Interviewer: The target is a BrnT family toxin: MKIIWDEPKRLANLHKHGFDFANVVDFRWETAIIDASHSRRMKAIGYYADGTAVVIFATLGTEAMSIISFRPASSKERKALHGH

The starting antibody Fv, numbered sequentially along each chain, is: VH: QVQLVESGGGVVRPGRSLRLSCAASGFTVGLYGMNWVRQAPGKGLEWVAYIARIETDRYYRDSVKGRFTISRDDSKNTLYLQMNSLRTEDTAVYYCAREQPVLLPNQNVYDYFDVWGLGTTVTVSS VL: DIVMTQSPLSLSVTPGEPASISCRSSQSLVDDDGDTYLDWYLQKPGHSPQLLIYLGSERASGVPDRFSGSGSGTEYTLKISRVEAEDVGVYYCMQVLDLSLTFGQGTKLEIK

Here is the predicted structure of the unmutated complex.
Amino acid sequence: MKIIWDEPKRLANLHKHGFDFANVVDFRWETAIIDASHSRRMKAIGYYADGTAVVIFATLGTEAMSIISFRPASSKERKALHGH
Amino acid sequence: QVQLVESGGGVVRPGRSLRLSCAASGFTVGLYGMNWVRQAPGKGLEWVAYIARIETDRYYRDSVKGRFTISRDDSKNTLYLQMNSLRTEDTAVYYCAREQPVLLPNQNVYDYFDVWGLGTTVTVSS
Amino acid sequence: DIVMTQSPLSLSVTPGEPASISCRSSQSLVDDDGDTYLDWYLQKPGHSPQLLIYLGSERASGVPDRFSGSGSGTEYTLKISRVEAEDVGVYYCMQVLDLSLTFGQGTKLEIK
């Protein structure tokens, strides 16, 4: 599965949150909680670096995953991950 | 060539159950988000349930939660709606609909209902 | 849920004349990236619905260019520049922003 993104959005996300879409491969997908989000997007809550993060993404069948947002988890999101 | 055909509708009394089927041809049902939409006699369209394409995530309108279950069987290429504890307000024509993902220039993905079935009629009356 | 309100609920149009249908949402359908999560569907008599417009303004494949969608925020319009006999049916807007999808009440278009 390819990981794709909008380059202007990658730069905006990096400026706003300090997280680079290019580093999403280091997000711990295998232990993430994945839920639906608005606009038929998916929300993965999981571990990244020494903390927790959220990846907002959408899939194009089985061929591609488009990264929409990559940010630190909120306290509520961290609790959901740790208490699941 | 792409087609959805619903079946399993009928006339039942309140409190009973029905299972609707939506047989897909020309595409693999498990690769698409799938929905049930209903239309009461003389009324408008009302979304009922959704099943996601990758994860088996399922979402329902509030009025059917706990009573209806959306599911699919990949070996039969068929979508289902199990309807339990039926009420008179569930009387409607039930359609299944396929979500078509579209990649936008900004790399967001947008989904719209590109294929609808023919509908199957459910009547719940005493 | 996002409430979708259509007006008028019915209209009668002479062939060749324009028609306009409004749809209002209880909250903005435009996301942070500026994309509009609004579809228009037509249900012809005796048929299942068919897509006309997605993203608020994009015509679906095979839809004649006399159909156009516009709007932003909470206000949306479907226009038919010259109504034809085949355009009879009920028109629905639908928001696709929320997990719980909602339709407007429908607008029945008839030929005078």

Every structure and binding outcome here is predicted, and none is measured.

What does the first round change?

Designer: Heavy glutamate 99 to glutamine and light leucine 99 to tyrosine. The glutamate forms a salt bridge with target Arg40, while the leucine lies against target Ala36 and Ser37 and hydrogen-bonds to Arg40 through its backbone. Predicted binding is far weaker, and no reliable complex emerges. Losing the charge or crowding the site could each be responsible.

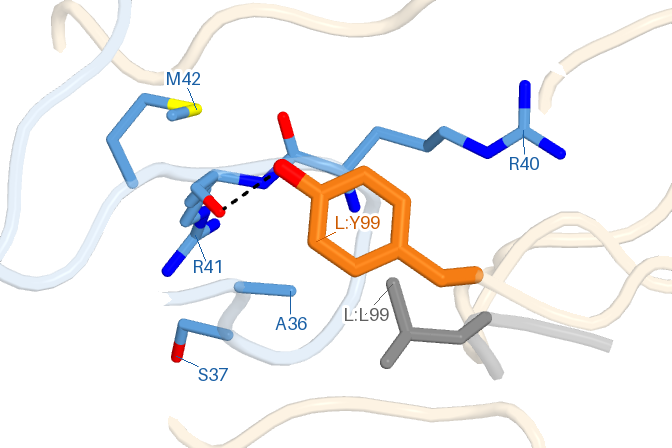
Light leucine 99 to tyrosine near target Ala36, Ser37 and Arg40, with the old side chain gray, the new one orange and the target blue. Each close-up shows one of several predicted models, with close polar atoms joined by dashes; the discussion ignores those that don't recur across predictions.

Interviewer: What about heavy arginine 53 to valine with light serine 100 to proline?

Designer: The arginine hydrogen-bonds to target Thr59, and the serine has no consistent target contact. The pair scores below the parent, meaning the best design so far. The valine only grazes target Thr59, Gly61 and Thr62. Some packing appears elsewhere, but heavy Asn35, Tyr50 and Glu99 lose contacts with target Arg40. The proline, still without a target partner, may disturb that pocket indirectly.

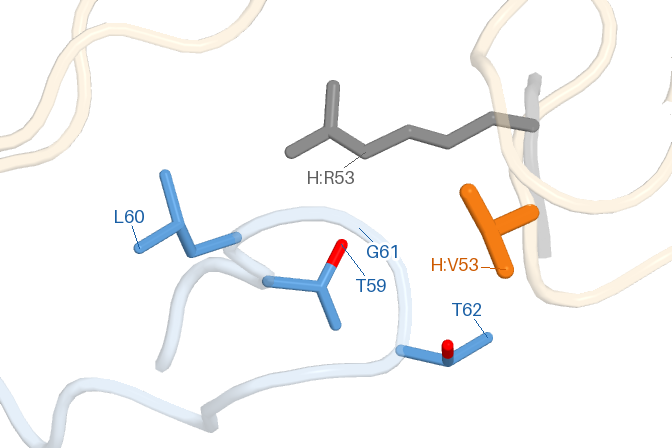
Heavy arginine 53 to valine beside target Thr59, Gly61 and Thr62.

Interviewer: And light leucine 97 to proline with light leucine 101 to isoleucine?

Designer: Light Leu97 makes a backbone-to-backbone hydrogen bond with target Ser39, and light Leu101 rests on target Arg40. This variant is predicted to bind worse. Proline still bonds to Ser39, but isoleucine hardly reaches Arg40. Heavy Asn35 and Tyr59 also lose their hydrogen bonds to the target, suggesting a shifted fit.

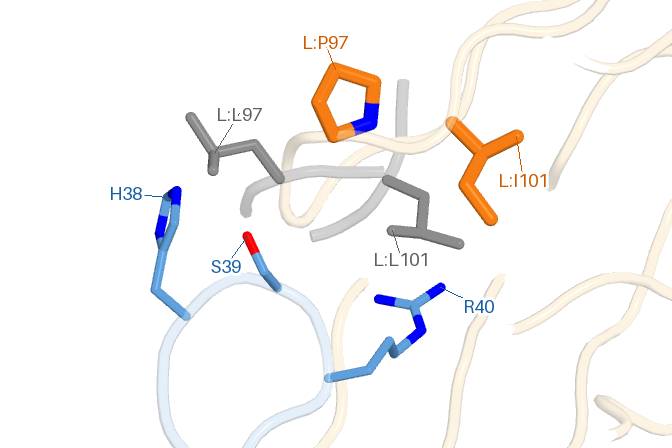
Light leucine 97 to proline and leucine 101 to isoleucine by target His38, Ser39 and Arg40.

Interviewer: How about heavy asparagine 108 to phenylalanine with light leucine 97 to tryptophan?

Designer: The asparagine hydrogen-bonds to Lys9 on a target helix, and the leucine has that backbone bond to target Ser39. Together the swaps are predicted to be strongly deleterious, leaving the binding mode uncertain. Phenylalanine cannot replace a side-chain hydrogen bond, and either aromatic group may be too bulky.

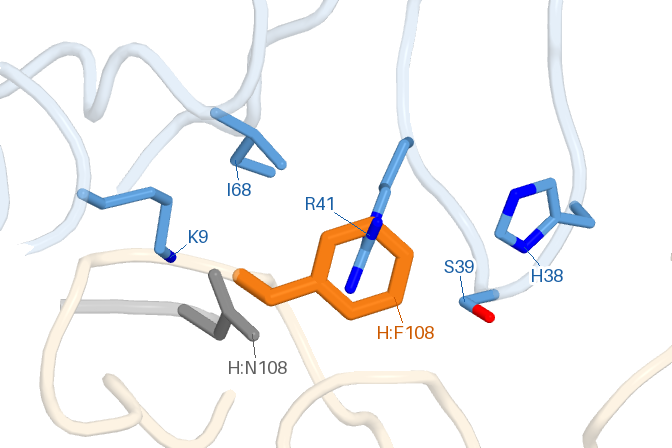
Heavy asparagine 108 to phenylalanine, overlaid on the parent's pose near target Lys9 and Arg41.

Interviewer: What does heavy leucine 103 to tyrosine do alone?

Designer: This CDR-H3 leucine nestles against target Ile4 and Leu60. With tyrosine, the design is predicted to bind much more weakly and cannot be placed with confidence. That hydrophobic patch probably suits a compact aliphatic group better than a long ring with a polar tip.

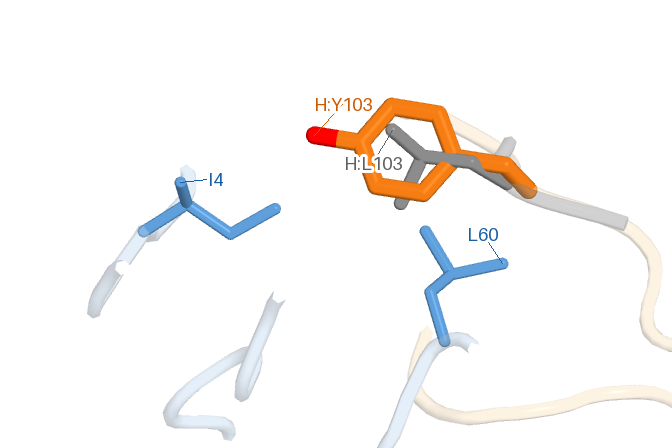
Heavy leucine 103 to tyrosine, overlaid on the parent's pose by target Ile4 and Leu60.

Interviewer: And heavy proline 101 to tryptophan with light tyrosine 37 to leucine?

Designer: The proline touches target Leu60, while the tyrosine leans on target Ser39 and hydrogen-bonds to Arg41. The result scores far below the parent. Tryptophan covers target Leu60 and Gly61, but the new leucine loses the Arg41 bond and scarcely meets Ser39. Those losses may matter, as may removing proline's restraint on CDR-H3.

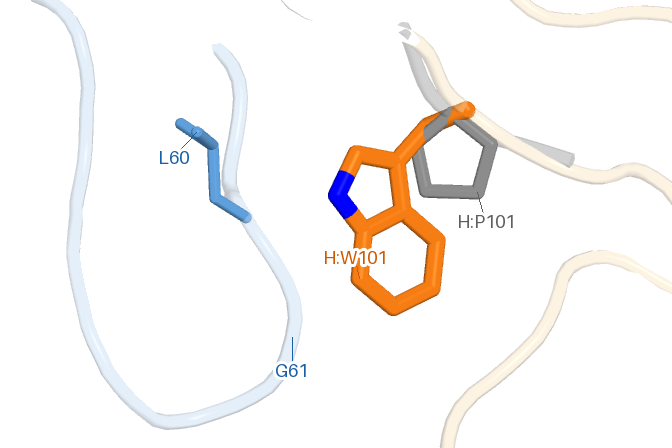
Heavy proline 101 to tryptophan beside target Leu60 and Gly61.

Interviewer: What happens with heavy asparagine 35 to tyrosine?

Designer: This CDR-H1 asparagine hydrogen-bonds to target Arg40. Predicted binding becomes much weaker, with no dependable pose. Several binder side chains surround that arginine, so there is probably little room for a ring in place of a small amide.

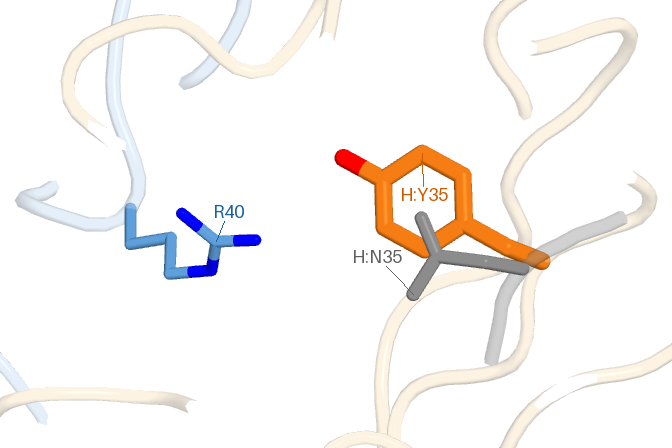
Heavy asparagine 35 to tyrosine next to target Arg40.

Interviewer: And heavy tyrosine 59 to leucine with light aspartate 31 to arginine?

Designer: The tyrosine touches target Ala36 and bonds to its backbone, and the aspartate forms a salt bridge with target Arg41. The pair is predicted to bind far worse, so the starting design remains the parent. The new contacts are uncertain. Repulsion between arginines is plausible, though neither swap is tested alone.

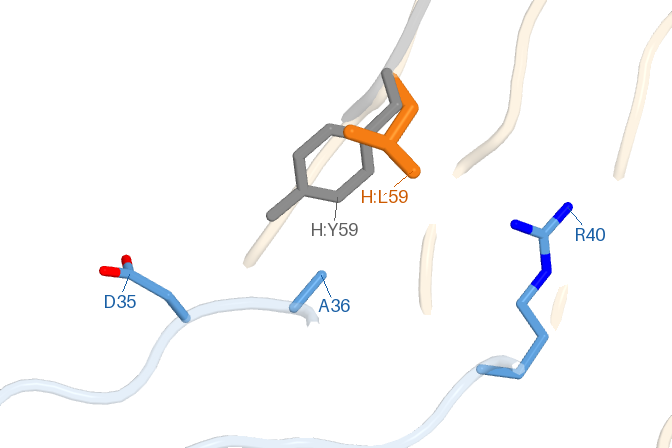
Heavy tyrosine 59 to leucine, overlaid on the parent's pose near target Asp35, Ala36 and Arg40.

Interviewer: What if heavy arginine 53 to valine comes with heavy glutamine 107 to glycine?

Designer: The arginine bonds to target Thr59. The glutamine lies against target Trp5 and Asp6, with its backbone bonded to Ser66. This design is predicted to bind better and becomes the parent. Valine sits against target Gly61, and glycine keeps the Ser66 bond. Heavy Leu31, Ile54 and Val109 gain packing with target Thr62, Phe57 and Leu60 respectively, while heavy Tyr59 leaves target Ala36. Smaller side chains may let the loops settle closer. Since round two shares the valine, the partner swap appears to make the difference.

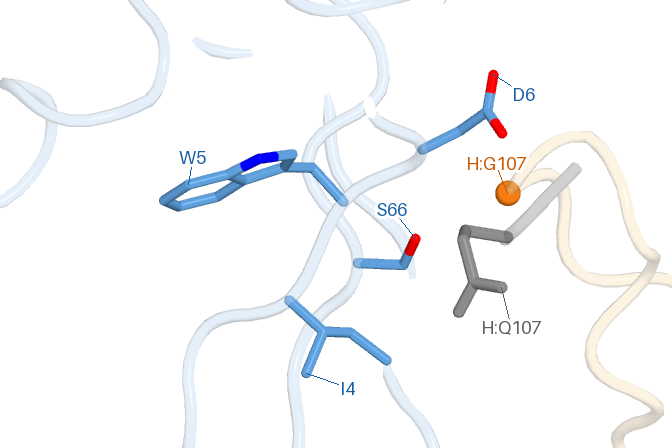
Heavy glutamine 107 to glycine near target Trp5, Asp6 and Ser66.

Interviewer: From there, what about heavy leucine 31 to isoleucine and heavy leucine 103 to tryptophan?

Designer: The first leucine meets target Thr62, and the second target Ile4 and Leu60. The combination is predicted to be highly deleterious and yields no trustworthy structure. Given the tyrosine result at heavy 103, I suspect the large ring, although isoleucine may contribute.

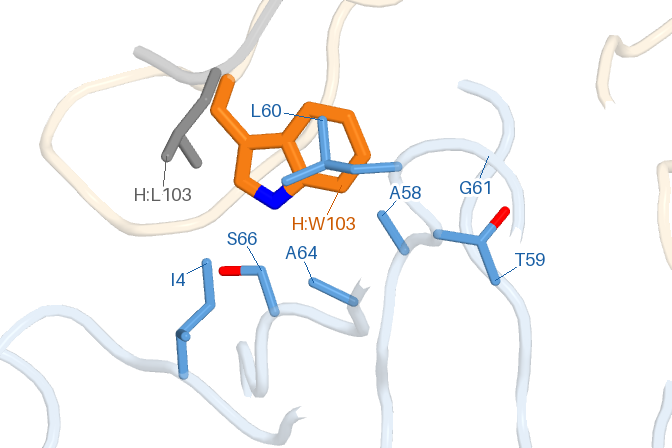
Heavy leucine 103 to tryptophan, overlaid on the parent's pose by target Ile4 and Leu60.

Interviewer: How does heavy aspartate 111 to tryptophan fare?

Designer: This CDR-H3 aspartate sits against target Arg40. The variant scores far below the parent, and its placement is unresolved. The broad double ring may not fit beside the arginine.

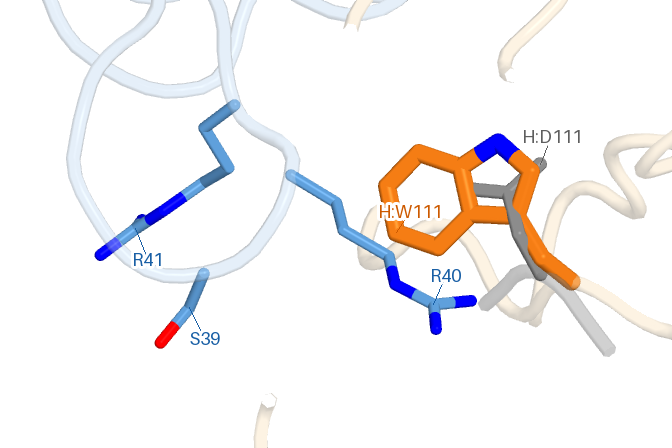
Heavy aspartate 111 to tryptophan by target Ser39, Arg40 and Arg41.

Interviewer: What about light aspartate 31 to glutamine with light tyrosine 37 to glutamine?

Designer: Both hold target Arg41, the aspartate by a salt bridge and the tyrosine by a hydrogen bond, and the tyrosine also touches target Ser39. Predicted binding is far weaker, and the new contacts cannot be read reliably. Glutamine offers neither a negative charge nor a flat ring, and either loss could account for the drop.

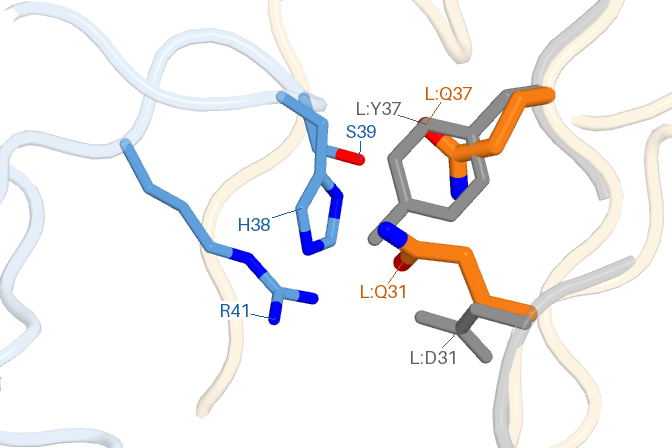
Light tyrosine 37 to glutamine and aspartate 31 to glutamine, overlaid on the parent's pose near target His38, Ser39 and Arg41.

Interviewer: And heavy aspartate 111 to tyrosine?

Designer: This is again the aspartate beside target Arg40. The variant is predicted to bind more tightly, and the swap is carried forward. Tyrosine keeps the Arg40 packing and adds a hydrogen bond to the backbone of target Thr59. A negative charge seems unnecessary here, and the narrower ring probably fits while offering a hydroxyl that tryptophan lacks.

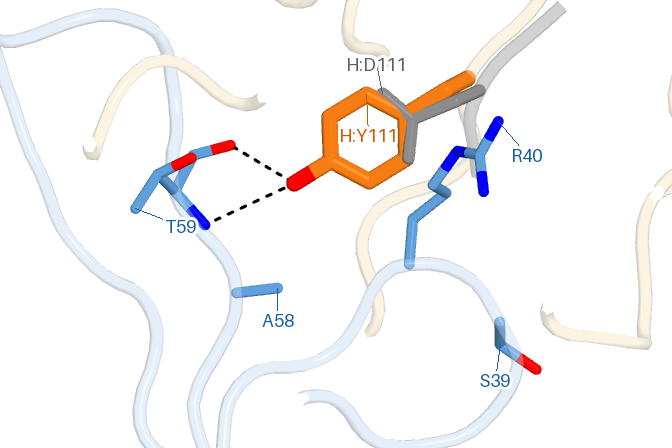
Heavy aspartate 111 to tyrosine by target Arg40, Ala58 and Thr59.

Interviewer: What happens with heavy leucine 31 to aspartate and heavy aspartate 57 to valine?

Designer: The leucine rests on target Thr62, while the aspartate only brushes target Ala36 and Met42. Together the swaps are predicted to be beneficial, and both enter the parent. Heavy Asp31 hydrogen-bonds to Thr62, and the valine lies across target strand residues Ile34, Asp35, Ala36 and Met42. Heavy Ala52 and Ile54 also gain contact with Met42 and Ile34 respectively. That largely hydrophobic surface probably prefers valine to a charge, but neither swap can take the credit alone.

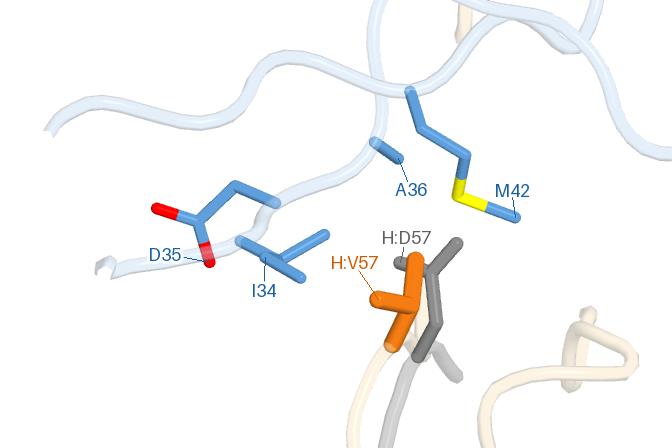
Heavy aspartate 57 to valine beside target Ile34, Asp35, Ala36 and Met42.

Interviewer: How does light leucine 101 to isoleucine fare by itself?

Designer: The leucine touches target Arg40. This swap is predicted to be about neutral, so the parent stays. Isoleucine makes the same contact. That points toward the proline as the trouble in round three, although the parent has changed since then.

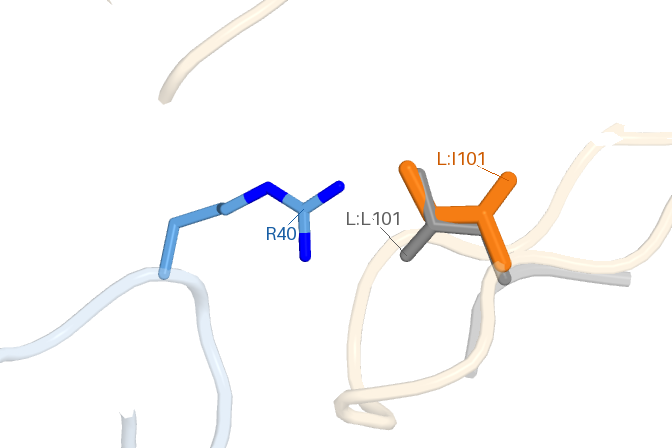
Light leucine 101 to isoleucine next to target Arg40.

Interviewer: And heavy tyrosine 50 to phenylalanine with light tyrosine 37 to histidine?

Designer: The heavy tyrosine lies against target Arg40, and the light one touches target Ser39 and bonds to Arg41. Predicted binding is roughly unchanged, and neither swap is kept. Both new rings preserve the packing, the Arg41 hydrogen bond goes, and heavy Ile54 gains contact with target Met42. A ring may matter more than its hydroxyl at both positions.

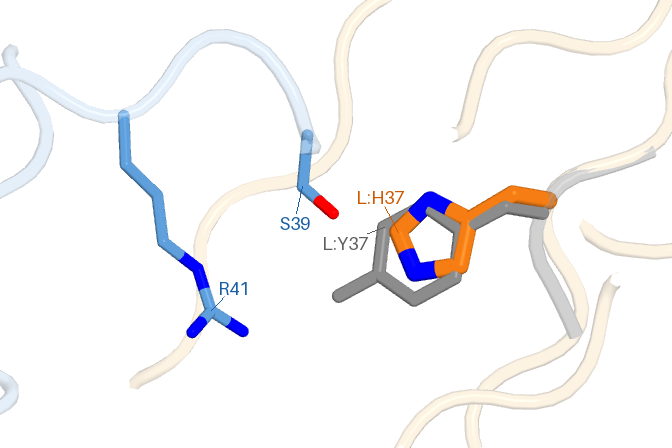
Light tyrosine 37 to histidine near target Ser39 and Arg41.

Interviewer: Which design comes out best overall?

Designer: The one combining heavy leucine 31 to aspartate, arginine 53 to valine, aspartate 57 to valine, glutamine 107 to glycine and aspartate 111 to tyrosine, with the light chain unchanged. It is predicted to bind far better than the start, with a confidently modelled interface. Its sequence is: VH: QVQLVESGGGVVRPGRSLRLSCAASGFTVGDYGMNWVRQAPGKGLEWVAYIAVIETVRYYRDSVKGRFTISRDDSKNTLYLQMNSLRTEDTAVYYCAREQPVLLPNGNVYYYFDVWGLGTTVTVSS VL: DIVMTQSPLSLSVTPGEPASISCRSSQSLVDDDGDTYLDWYLQKPGHSPQLLIYLGSERASGVPDRFSGSGSGTEYTLKISRVEAEDVGVYYCMQVLDLSLTFGQGTKLEIK

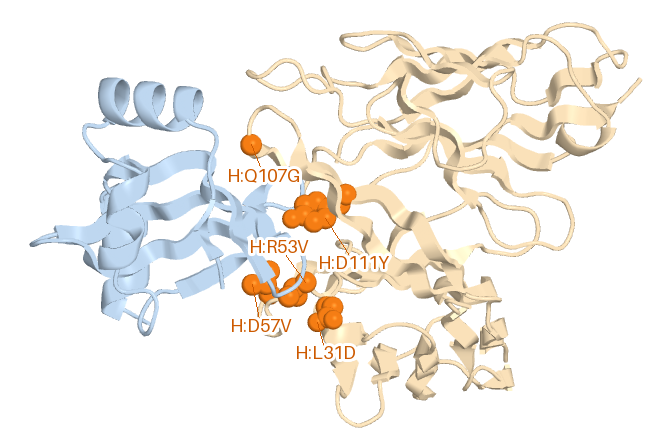
The whole final complex, with the target pale blue, the binder pale orange and the side chains that differ from the start as orange spheres.

Interviewer: So what does this target want from a binder?

Designer: The predictions favor a snug pocket around target Arg40: a small amide at heavy 35, an acid at heavy 99, single rings at heavy 50 and 111, and an aliphatic group at light 101. Tyrosine at heavy 111 also reaches the target backbone. Target Arg41 and Ser39 pair with an acid at light 31 and a ring at light 37, while target Lys9 meets heavy Asn108 and light Asp33.

They also favor compact hydrophobic groups, with heavy Leu103 on target Ile4 and Leu60, and heavy Val57 on target Ile34 and Met42. The support for that valine, for heavy Asp31 and for small residues at heavy 53 and 107 comes from paired swaps.

They argue most directly against tyrosine at heavy 35 or 103 and tryptophan at heavy 111. Paired swaps also suggest avoiding proline or large rings at the tested CDR-L3 positions, and keeping the acids that form salt bridges with the two target arginines.